A helical surface that mixes leucine, isoleucine and valine with glutamate, glutamine, arginine and histidine poses a problem of placement: a binder must cover nonpolar carbon without stranding polar groups away from water. The target here, GMP synthase from Gammaproteobacteria, presents such a surface to a nanobody. All structures and outcomes below are computed predictions, not laboratory measurements.

Target sequence: MRVGILQADSVLPQFQKEHGDYPDMFCRILGDAGLGIEFETYAVVNGEYPINPDACDGYVITGSKKSVYDDEPWIKDLSDYIRQLHGRRKKMVGICFGHQLVAHLLGGKTEAASQGWGVGIHQSRIVQKKDFMDPAVEDFGLIVSHRDQVTELPVGAQLLAASEFCPNAMFVIDDHILALQGHPEFTREYALELMQMRAELLGVNILHAGIESLQHELHSDMVSNWIVRFIAGDPA

Starting nanobody: EVQLVESGGGLVQAGGSLRLSCVASGIISDKTAMAWYRQPPGNERDWVATIHKGSTLYADSVKGRFTVSRDNAKNTLYLQMNSLEPEDTATYYCWDVFKNIWGQGTLVTVSS

Predicted structure:
Amino acid sequence: MRVGILQADSVLPQFQKEHGDYPDMFCRILGDAGLGIEFETYAVVNGEYPINPDACDGYVITGSKKSVYDDEPWIKDLSDYIRQLHGRRKKMVGICFGHQLVAHLLGGKTEAASQGWGVGIHQSRIVQKKDFMDPAVEDFGLIVSHRDQVTELPVGAQLLAASEFCPNAMFVIDDHILALQGHPEFTREYALELMQMRAELLGVNILHAGIESLQHELHSDMVSNWIVRFIAGDPA
Amino acid sequence: EVQLVESGGGLVQAGGSLRLSCVASGIISDKTAMAWYRQPPGNERDWVATIHKGSTLYADSVKGRFTVSRDNAKNTLYLQMNSLEPEDTATYYCWDVFKNIWGQGTLVTVSS
């Protein structure tokens, strides 16, 4: 199975030596979840795209520091490409920025969260189960790091999970689009470094809650298994 | 297994100083994220300070009065508490953030 990583941003240089870049993080977490997965990275932020969209079995759209409504040529180009993939019913998984962009493009709405920044480990309740979501659980924890969130789902989207902070935490559209606000590719260590870097911006209350939440259980491996199954078309 | 043991608590008058220690049974380094929390009598545990990779963060209530530091050679985390106030009375805990390990706590009582 070949997974294309649509890279919409990079880890800051001072963090890359210890943590790698976002494609490295996805290769690690998704590679552990499935046997024989091959990865191809496309830096869409730099205008790099697959020559043939059928070269990969599915695509993962990474997070970004940019907002989906920013006036950036690469966001417009990525938006057009996502519409092309959707029209071809190619498997897509949107993470954070990718979650927000998919919703925004397909008739939903993404905007700044009225609650401020979401950081740390957030628990989400599963509200609807799909076959790729194995084992059957009632909730899960993922690291979040976002200022914006999806406030309206596209018509026809099915909500799969919600948290108190992010009511539209995970959704699907048809059988080929999966999107989630949380970061299965982040570690507690990377999340703490991001929170520390942003300490002044977050303020003491958000920062404290985020750091304290790192004691909670993290289900990144389980969610990564779901992503691999979704792309592969499990349970075939 | 890492264990964390706090010490240095006691009774002190307002305006006084104390230095708390937290000794880890395992190795701590700059990659180890450590924190101090406190639990005032009858209340929930409150964050005090965090140290990771030479960066320090403080709760507003202690900023300028408390200093977190560590000595990696001694596997020891410190909390220097100056200008103590009665509201600083609490059991103080150290926490290894990534291993999610807490110490047993040390009681600080600040008399008025």

Residues are numbered sequentially along each chain, not by an antibody scheme. Each variant is made from and compared with the template, the best design up to that point.

The first variant has isoleucine in place of the binder's Val97, a CDR3 residue that rests against target Leu214. With this swap, predicted binding persists essentially unchanged. Isoleucine meets the same leucine and finds no new partner, so its extra carbon appears to add little. The template keeps valine.

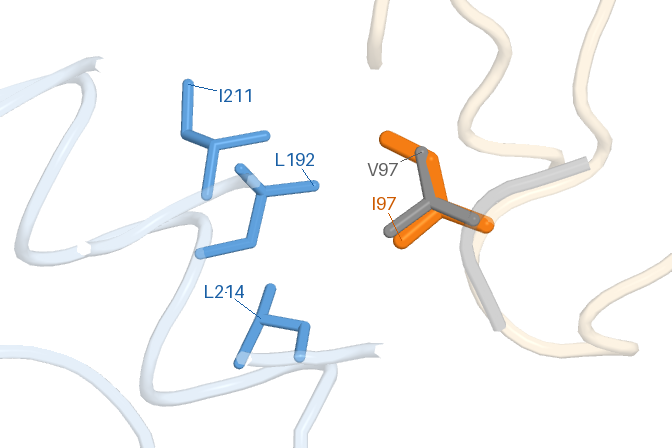
Isoleucine in place of Val97 near target Leu192, Ile211 and Leu214, with the old side chain gray, the new one orange and target residues blue. Only one of the repeated predictions is pictured each time, with dashes for its possible hydrogen bonds; the text counts only contacts that most of the models share.

In the binder's CDR2, isoleucine is tried in place of Thr50, which only grazes target Ile211. This variant is predicted to bind more strongly than the template. Ile50 settles against Ile211, although the binder's Trp95 gives up its own contact with that residue. Exchanging a hydroxyl for hydrocarbon probably suits this nonpolar neighbor. The variant becomes the template.

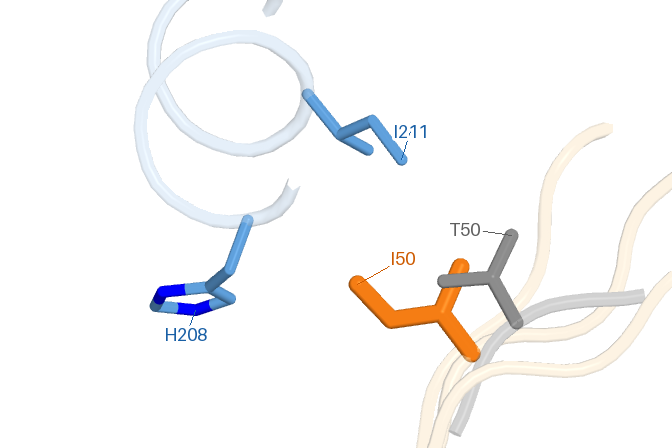
Isoleucine in place of Thr50, with target His208 and Ile211.

One variant combines asparagine in place of Ser55, methionine in place of Leu57 and alanine in place of Asn100. In CDR2, Ser55 brushes target Gln196 and Leu57 covers target Val204 and Leu207; in CDR3, Asn100 lies against target Gln215. Versus the template, this is the weaker binder in the prediction. Asn55 has no lasting partner, Met57 keeps Leu207 but loses Val204, and Ala100 still reaches Gln215. The binder's Trp102 gains a hydrogen bond to Gln215, while its His52 no longer packs against Gln196. Thinner nonpolar cover may be responsible, but the swaps cannot be judged separately, and none is kept.

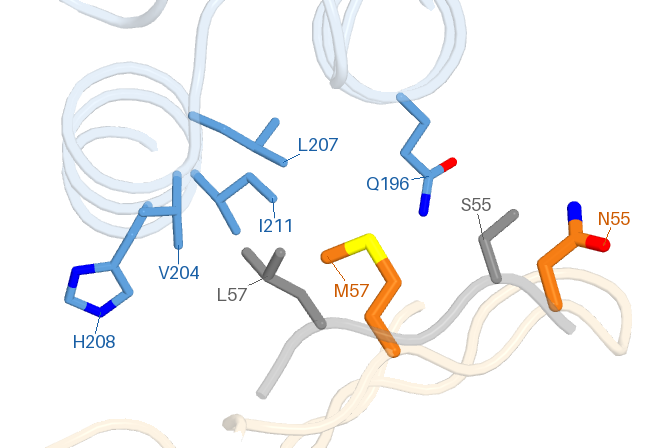
Methionine in place of Leu57 and asparagine in place of Ser55, with target Gln196, Val204, Leu207, His208 and Ile211.

Next comes tryptophan in place of the binder's His52, a CDR2 residue that touches target Leu192, Glu193 and Gln196 and hydrogen-bonds to the glutamine. With this swap, predicted binding strengthens greatly. Trp52 leaves Glu193, retains Leu192 and the bond to Gln196, and extends to target Leu207 and Ile211. The binder's Ser55 also gains a hydrogen bond to Gln196. The larger ring likely helps by spanning nonpolar side chains that histidine does not reach, while still offering a polar NH. This variant is the new template.

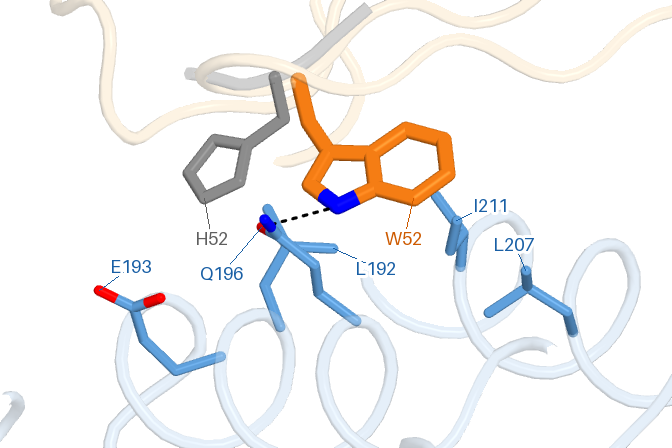
Tryptophan in place of His52, with target Leu192, Glu193, Gln196, Leu207 and Ile211.

Leucine is then put in place of the binder's Phe98, whose CDR3 ring lies against target Arg188, Glu189, Leu192 and Leu214. The variant is expected to bind less strongly than the template. Leu98 retains these partners except Leu214, suggesting that the smaller side chain falls short in this setting. Other contacts shift both ways: the binder's Val97 gains target Ile211, for example, while its Tyr37 loses a hydrogen bond to target His208. The template is unchanged.

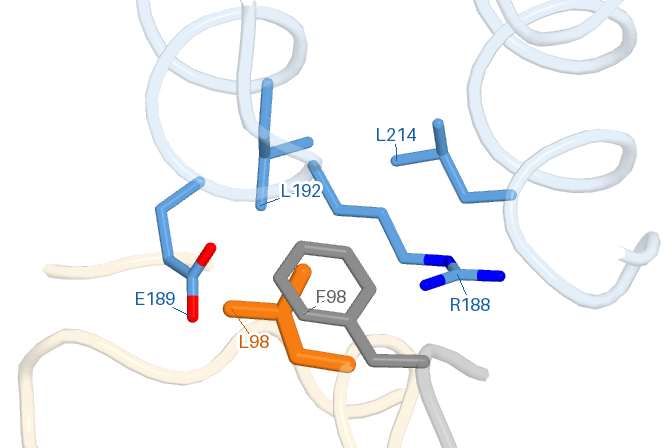
Leucine in place of Phe98, with target Arg188, Glu189, Leu192 and Leu214.

Tyrosine in place of Phe98 adds a hydroxyl to that same ring between the target's charged pair and its leucines. Versus the template, this variant is computed to be much the weaker binder. Tyr98 touches and hydrogen-bonds to target Glu189 but loses the other partners, and the binder's Trp52 parts from target Leu207. Accommodating the hydroxyl seems to shift the binder, at a cost in packing that the new bond does not repay. The swap is dropped.

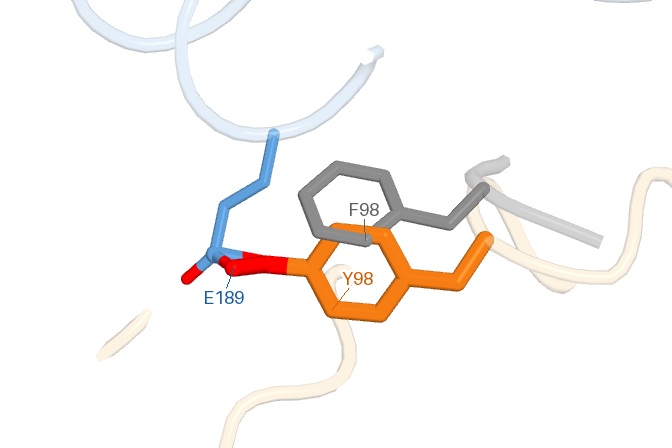
Tyrosine in place of Phe98, with target Glu189 and the old binder superimposed on the new pose.

Glutamate in place of Phe98 brings a charge to where the ring meets target Arg188, Glu189 and the leucines. Binding should weaken sharply, according to the prediction. Glu98 touches Glu189 and Leu192, but forms no salt bridge with Arg188 and no longer reaches Leu214. Repulsion from the nearby Glu189, together with lost nonpolar surface, is the likely cause. The template keeps phenylalanine.

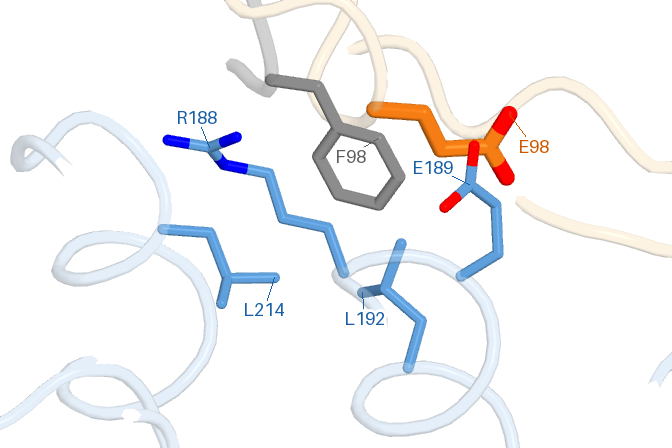
Glutamate in place of Phe98, with target Arg188, Glu189, Leu192 and Leu214.

Also in CDR3, arginine is tried in place of the binder's Trp95, which leans on target Glu212 and Gln215. This variant is modelled as binding less strongly than the template. Arg95 forms a salt bridge with Glu212 and a hydrogen bond to Gln215, but the ring's packing is gone, and the binder's Val97 loses target Leu214. Polar pairings must compete with water, and here they probably do not make up for a broad, rigid ring. The swap is not kept.

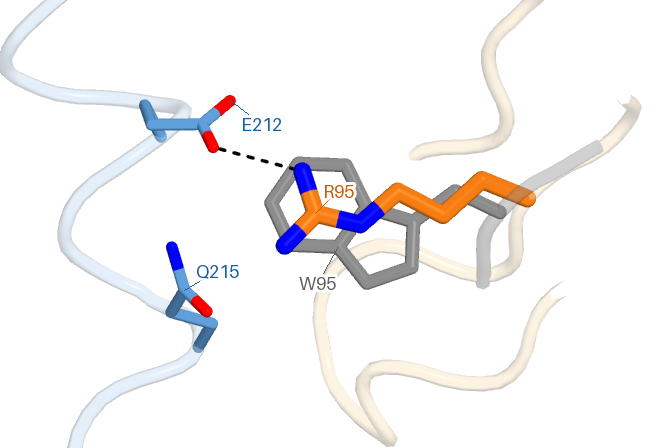
Arginine in place of Trp95, with target Glu212 and Gln215.

Another variant joins threonine in place of Trp52, isoleucine in place of Leu57 and leucine in place of Phe98. In the template, Trp52 spans target Leu192, Gln196, Leu207 and Ile211; Leu57 covers target Val204, Leu207 and His208; and Phe98 meets target Arg188, Glu189, Leu192 and Leu214. Versus the template, the combination is predicted to be the stronger binder. Thr52 touches only Gln196, Ile57 keeps leucine's partners, and Leu98 again misses Leu214. Elsewhere in the binder, Ala33 reaches Leu192, Tyr37 packs against target Glu212, and Lys53 gains a backbone hydrogen bond to Gln196.

Smaller side chains may let the surrounding loops seat differently, but the contacts do not fully explain the gain, and no single swap can be credited. Since Leu98 alone is unfavorable, its effect may depend on its neighbors. All three swaps pass into the template.

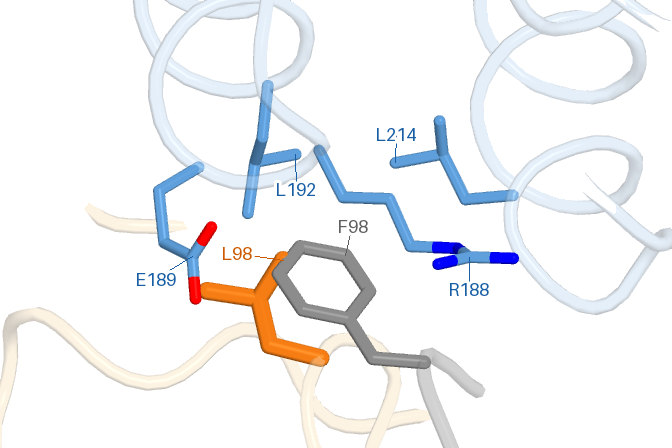
Leucine in place of Phe98 in the combined variant, with target Arg188, Glu189, Leu192 and Leu214.

Phenylalanine is next placed at the binder's position 95, where tryptophan now contacts target Ile211, Glu212 and Gln215. With this swap, predicted binding weakens greatly. Phe95 holds only Gln215, and in the binder's framework Tyr37 loses its packing on Glu212 and Trp47 its contact with target Val204. As with arginine, tryptophan's broad surface appears to be missed, and an aromatic ring as such is not enough. Trp95 stays.

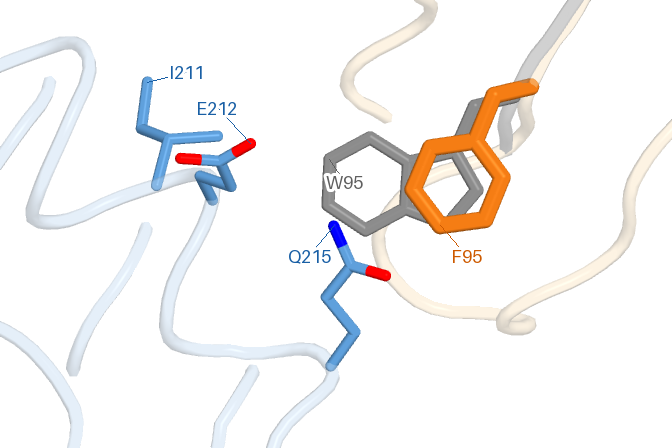
Phenylalanine in place of Trp95, with target Ile211, Glu212 and Gln215.

Threonine in place of the binder's Ile57 alters the CDR2 side chain covering target Val204, Leu207 and His208. The variant is expected to bind far less strongly than the template. It has no dependable modelled position on the target, so new contacts cannot be described. Threonine branches like isoleucine but is shorter and polar, which plausibly suits this largely nonpolar patch poorly. The template keeps isoleucine.

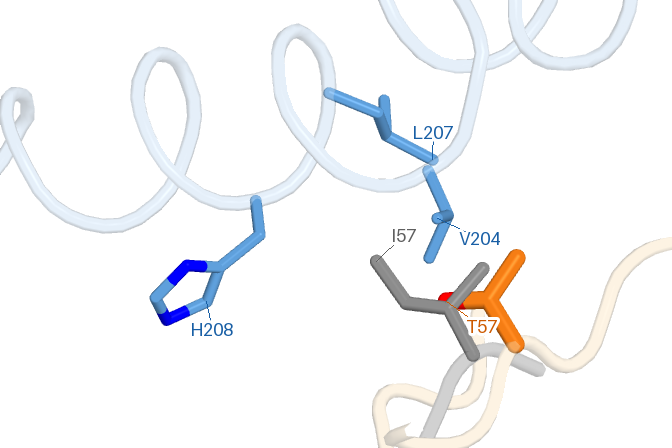
Threonine in place of Ile57, with target Val204, Leu207 and His208.

A further variant carries lysine in place of Tyr58, asparagine in place of Val97 and leucine in place of Asn100. The binder's Tyr58, in CDR2, skims target Val204; its Val97 rests on target Ile211 and Leu214, and its Asn100 on target Gln215. Versus the template, this is predicted to be a much weaker binder. No reliable arrangement of the complex emerges. An amide facing nonpolar residues at position 97 is one possible cause, though the other swaps may contribute. None is retained.

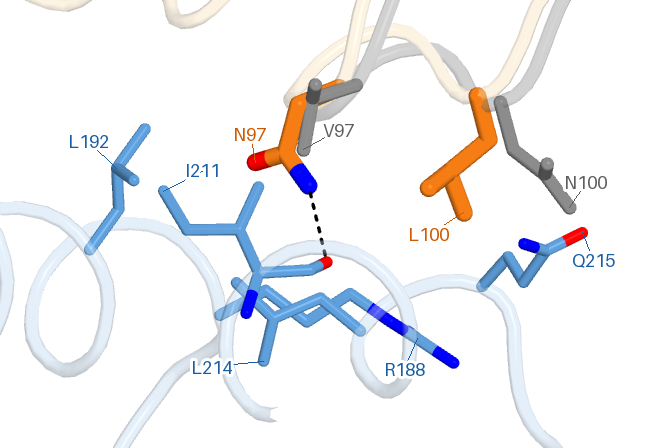
Asparagine in place of Val97 and leucine in place of Asn100, with target Arg188, Leu192, Ile211, Leu214 and Gln215.

Asparagine in place of the binder's Ser55 is now tried alone, on a template where the serine lightly touches target Ala199 and Leu207. Binding is expected to remain about the same. Asn55 lies against Ala199 and hydrogen-bonds to the backbone of target Gln196. The cost of taking its amide out of water may offset these additions. Serine stays in the template.

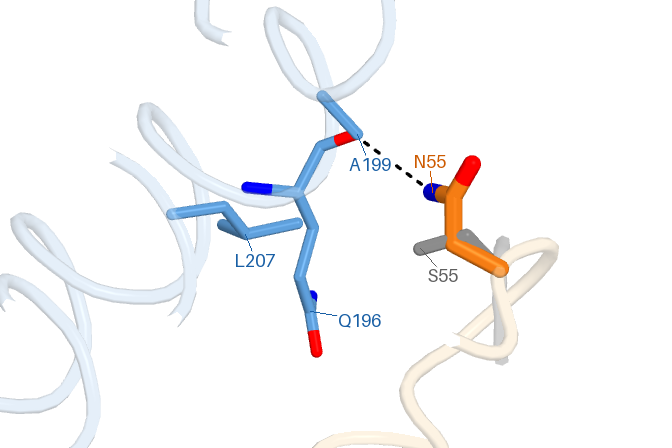
Asparagine in place of Ser55, with target Gln196, Ala199 and Leu207.

Glycine in place of Lys53 is then combined with lysine in place of Ile57 and phenylalanine in place of Trp95. The binder's Lys53, in CDR2, has a salt bridge with target Glu193 and a backbone hydrogen bond to target Gln196. Its Ile57 covers target Val204, Leu207 and His208, and its Trp95 target Ile211, Glu212 and Gln215. The variant is computed to bind far less strongly than the template. Its placement is too uncertain to give contacts. Phe95 is already very unfavorable alone, so the added cost of removing the salt bridge or charging position 57 is unknown. The template stands.

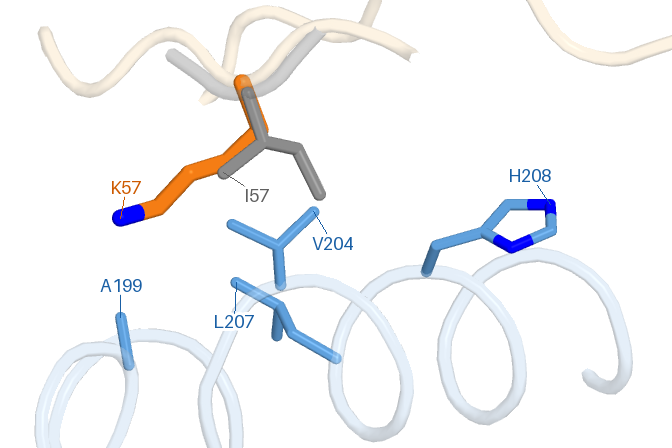
Lysine in place of Ile57, with target Ala199, Val204, Leu207 and His208, the variant superimposed on the earlier design's pose.

Another combination has arginine in place of Ala33, arginine in place of Ser55 and alanine in place of Ile57. The binder's Ala33, in CDR1, sits against target Leu192; its Ser55 grazes target Ala199 and Leu207, and its Ile57 covers target Val204, Leu207 and His208. Versus the template, this variant is by far the weaker binder in the prediction. It finds no trustworthy position on the target. Bulky charges beside nonpolar residues and lost cover at position 57 could each contribute. The swaps are discarded.

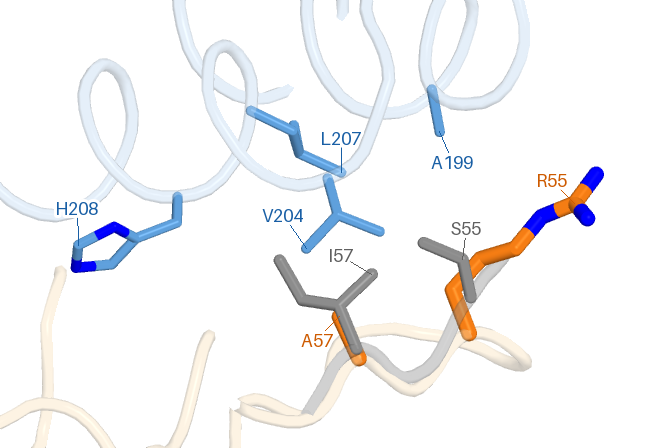
Arginine in place of Ser55 and alanine in place of Ile57, with target Ala199, Val204, Leu207 and His208, the variant superimposed on the earlier design's pose.

Glutamine is tried in place of the binder's Ile50, which now contacts target His208 and Ile211. With this swap, predicted binding weakens sharply. Gln50 still meets Ile211 but loses His208 and makes no hydrogen bond to the target. Like the comparison with threonine, this suggests that the position favors hydrocarbon over a polar group. Isoleucine is retained.

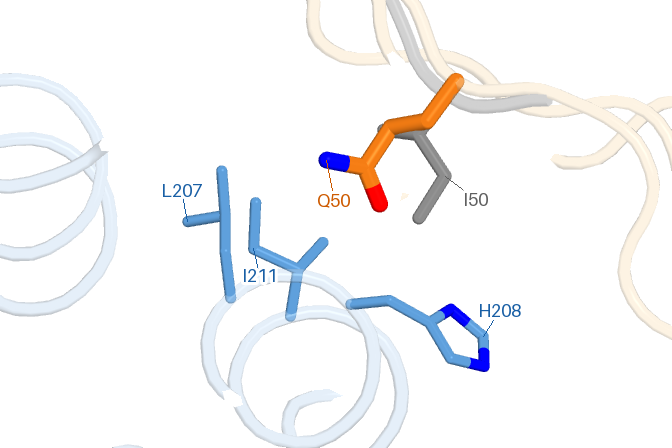
Glutamine in place of Ile50, with target Leu207, His208 and Ile211.

The best design overall has isoleucine in place of Thr50, threonine in place of His52, isoleucine in place of Leu57 and leucine in place of Phe98. Its interface is modelled with confidence, and it is predicted to bind far more strongly than the starting nanobody.

Final nanobody: EVQLVESGGGLVQAGGSLRLSCVASGIISDKTAMAWYRQPPGNERDWVAIITKGSTIYADSVKGRFTVSRDNAKNTLYLQMNSLEPEDTATYYCWDVLKNIWGQGTLVTVSS

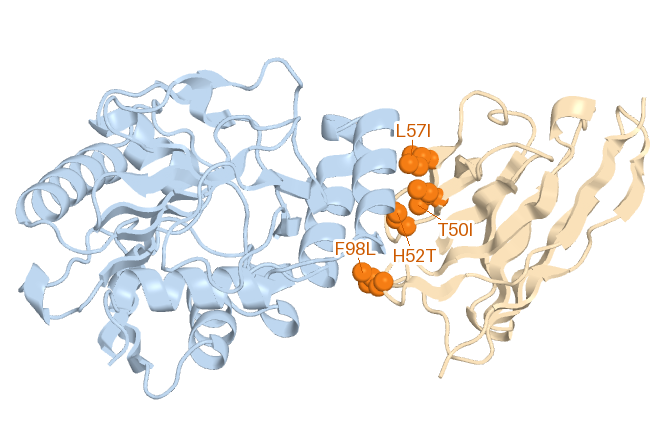
The whole final complex, with the target pale blue, the binder pale orange and side chains that differ from the start as orange spheres.

The predictions favor a binder that covers the nonpolar faces of these helices. That means isoleucine at binder position 50 against target His208 and Ile211, a branched hydrocarbon at 57 over target Val204, Leu207 and His208, and tryptophan at 95 across target Ile211, Glu212 and Gln215. Valine or isoleucine serves at 97, beside target Leu214. Positions 52 and 98 are best chosen together with 57: tryptophan and phenylalanine do well alongside Leu57, while threonine and leucine do better still alongside Ile57. In the final model, the binder's Lys53 pairs with target Glu193 and its Tyr37 with target Glu212, though neither is tested alone.

The predictions disfavor polar side chains at binder positions 50 and 57, a hydroxyl or negative charge at 98 near target Glu189, and arginine or phenylalanine at 95. On this surface, a new hydrogen bond or salt bridge is seldom expected to repay the loss of good packing.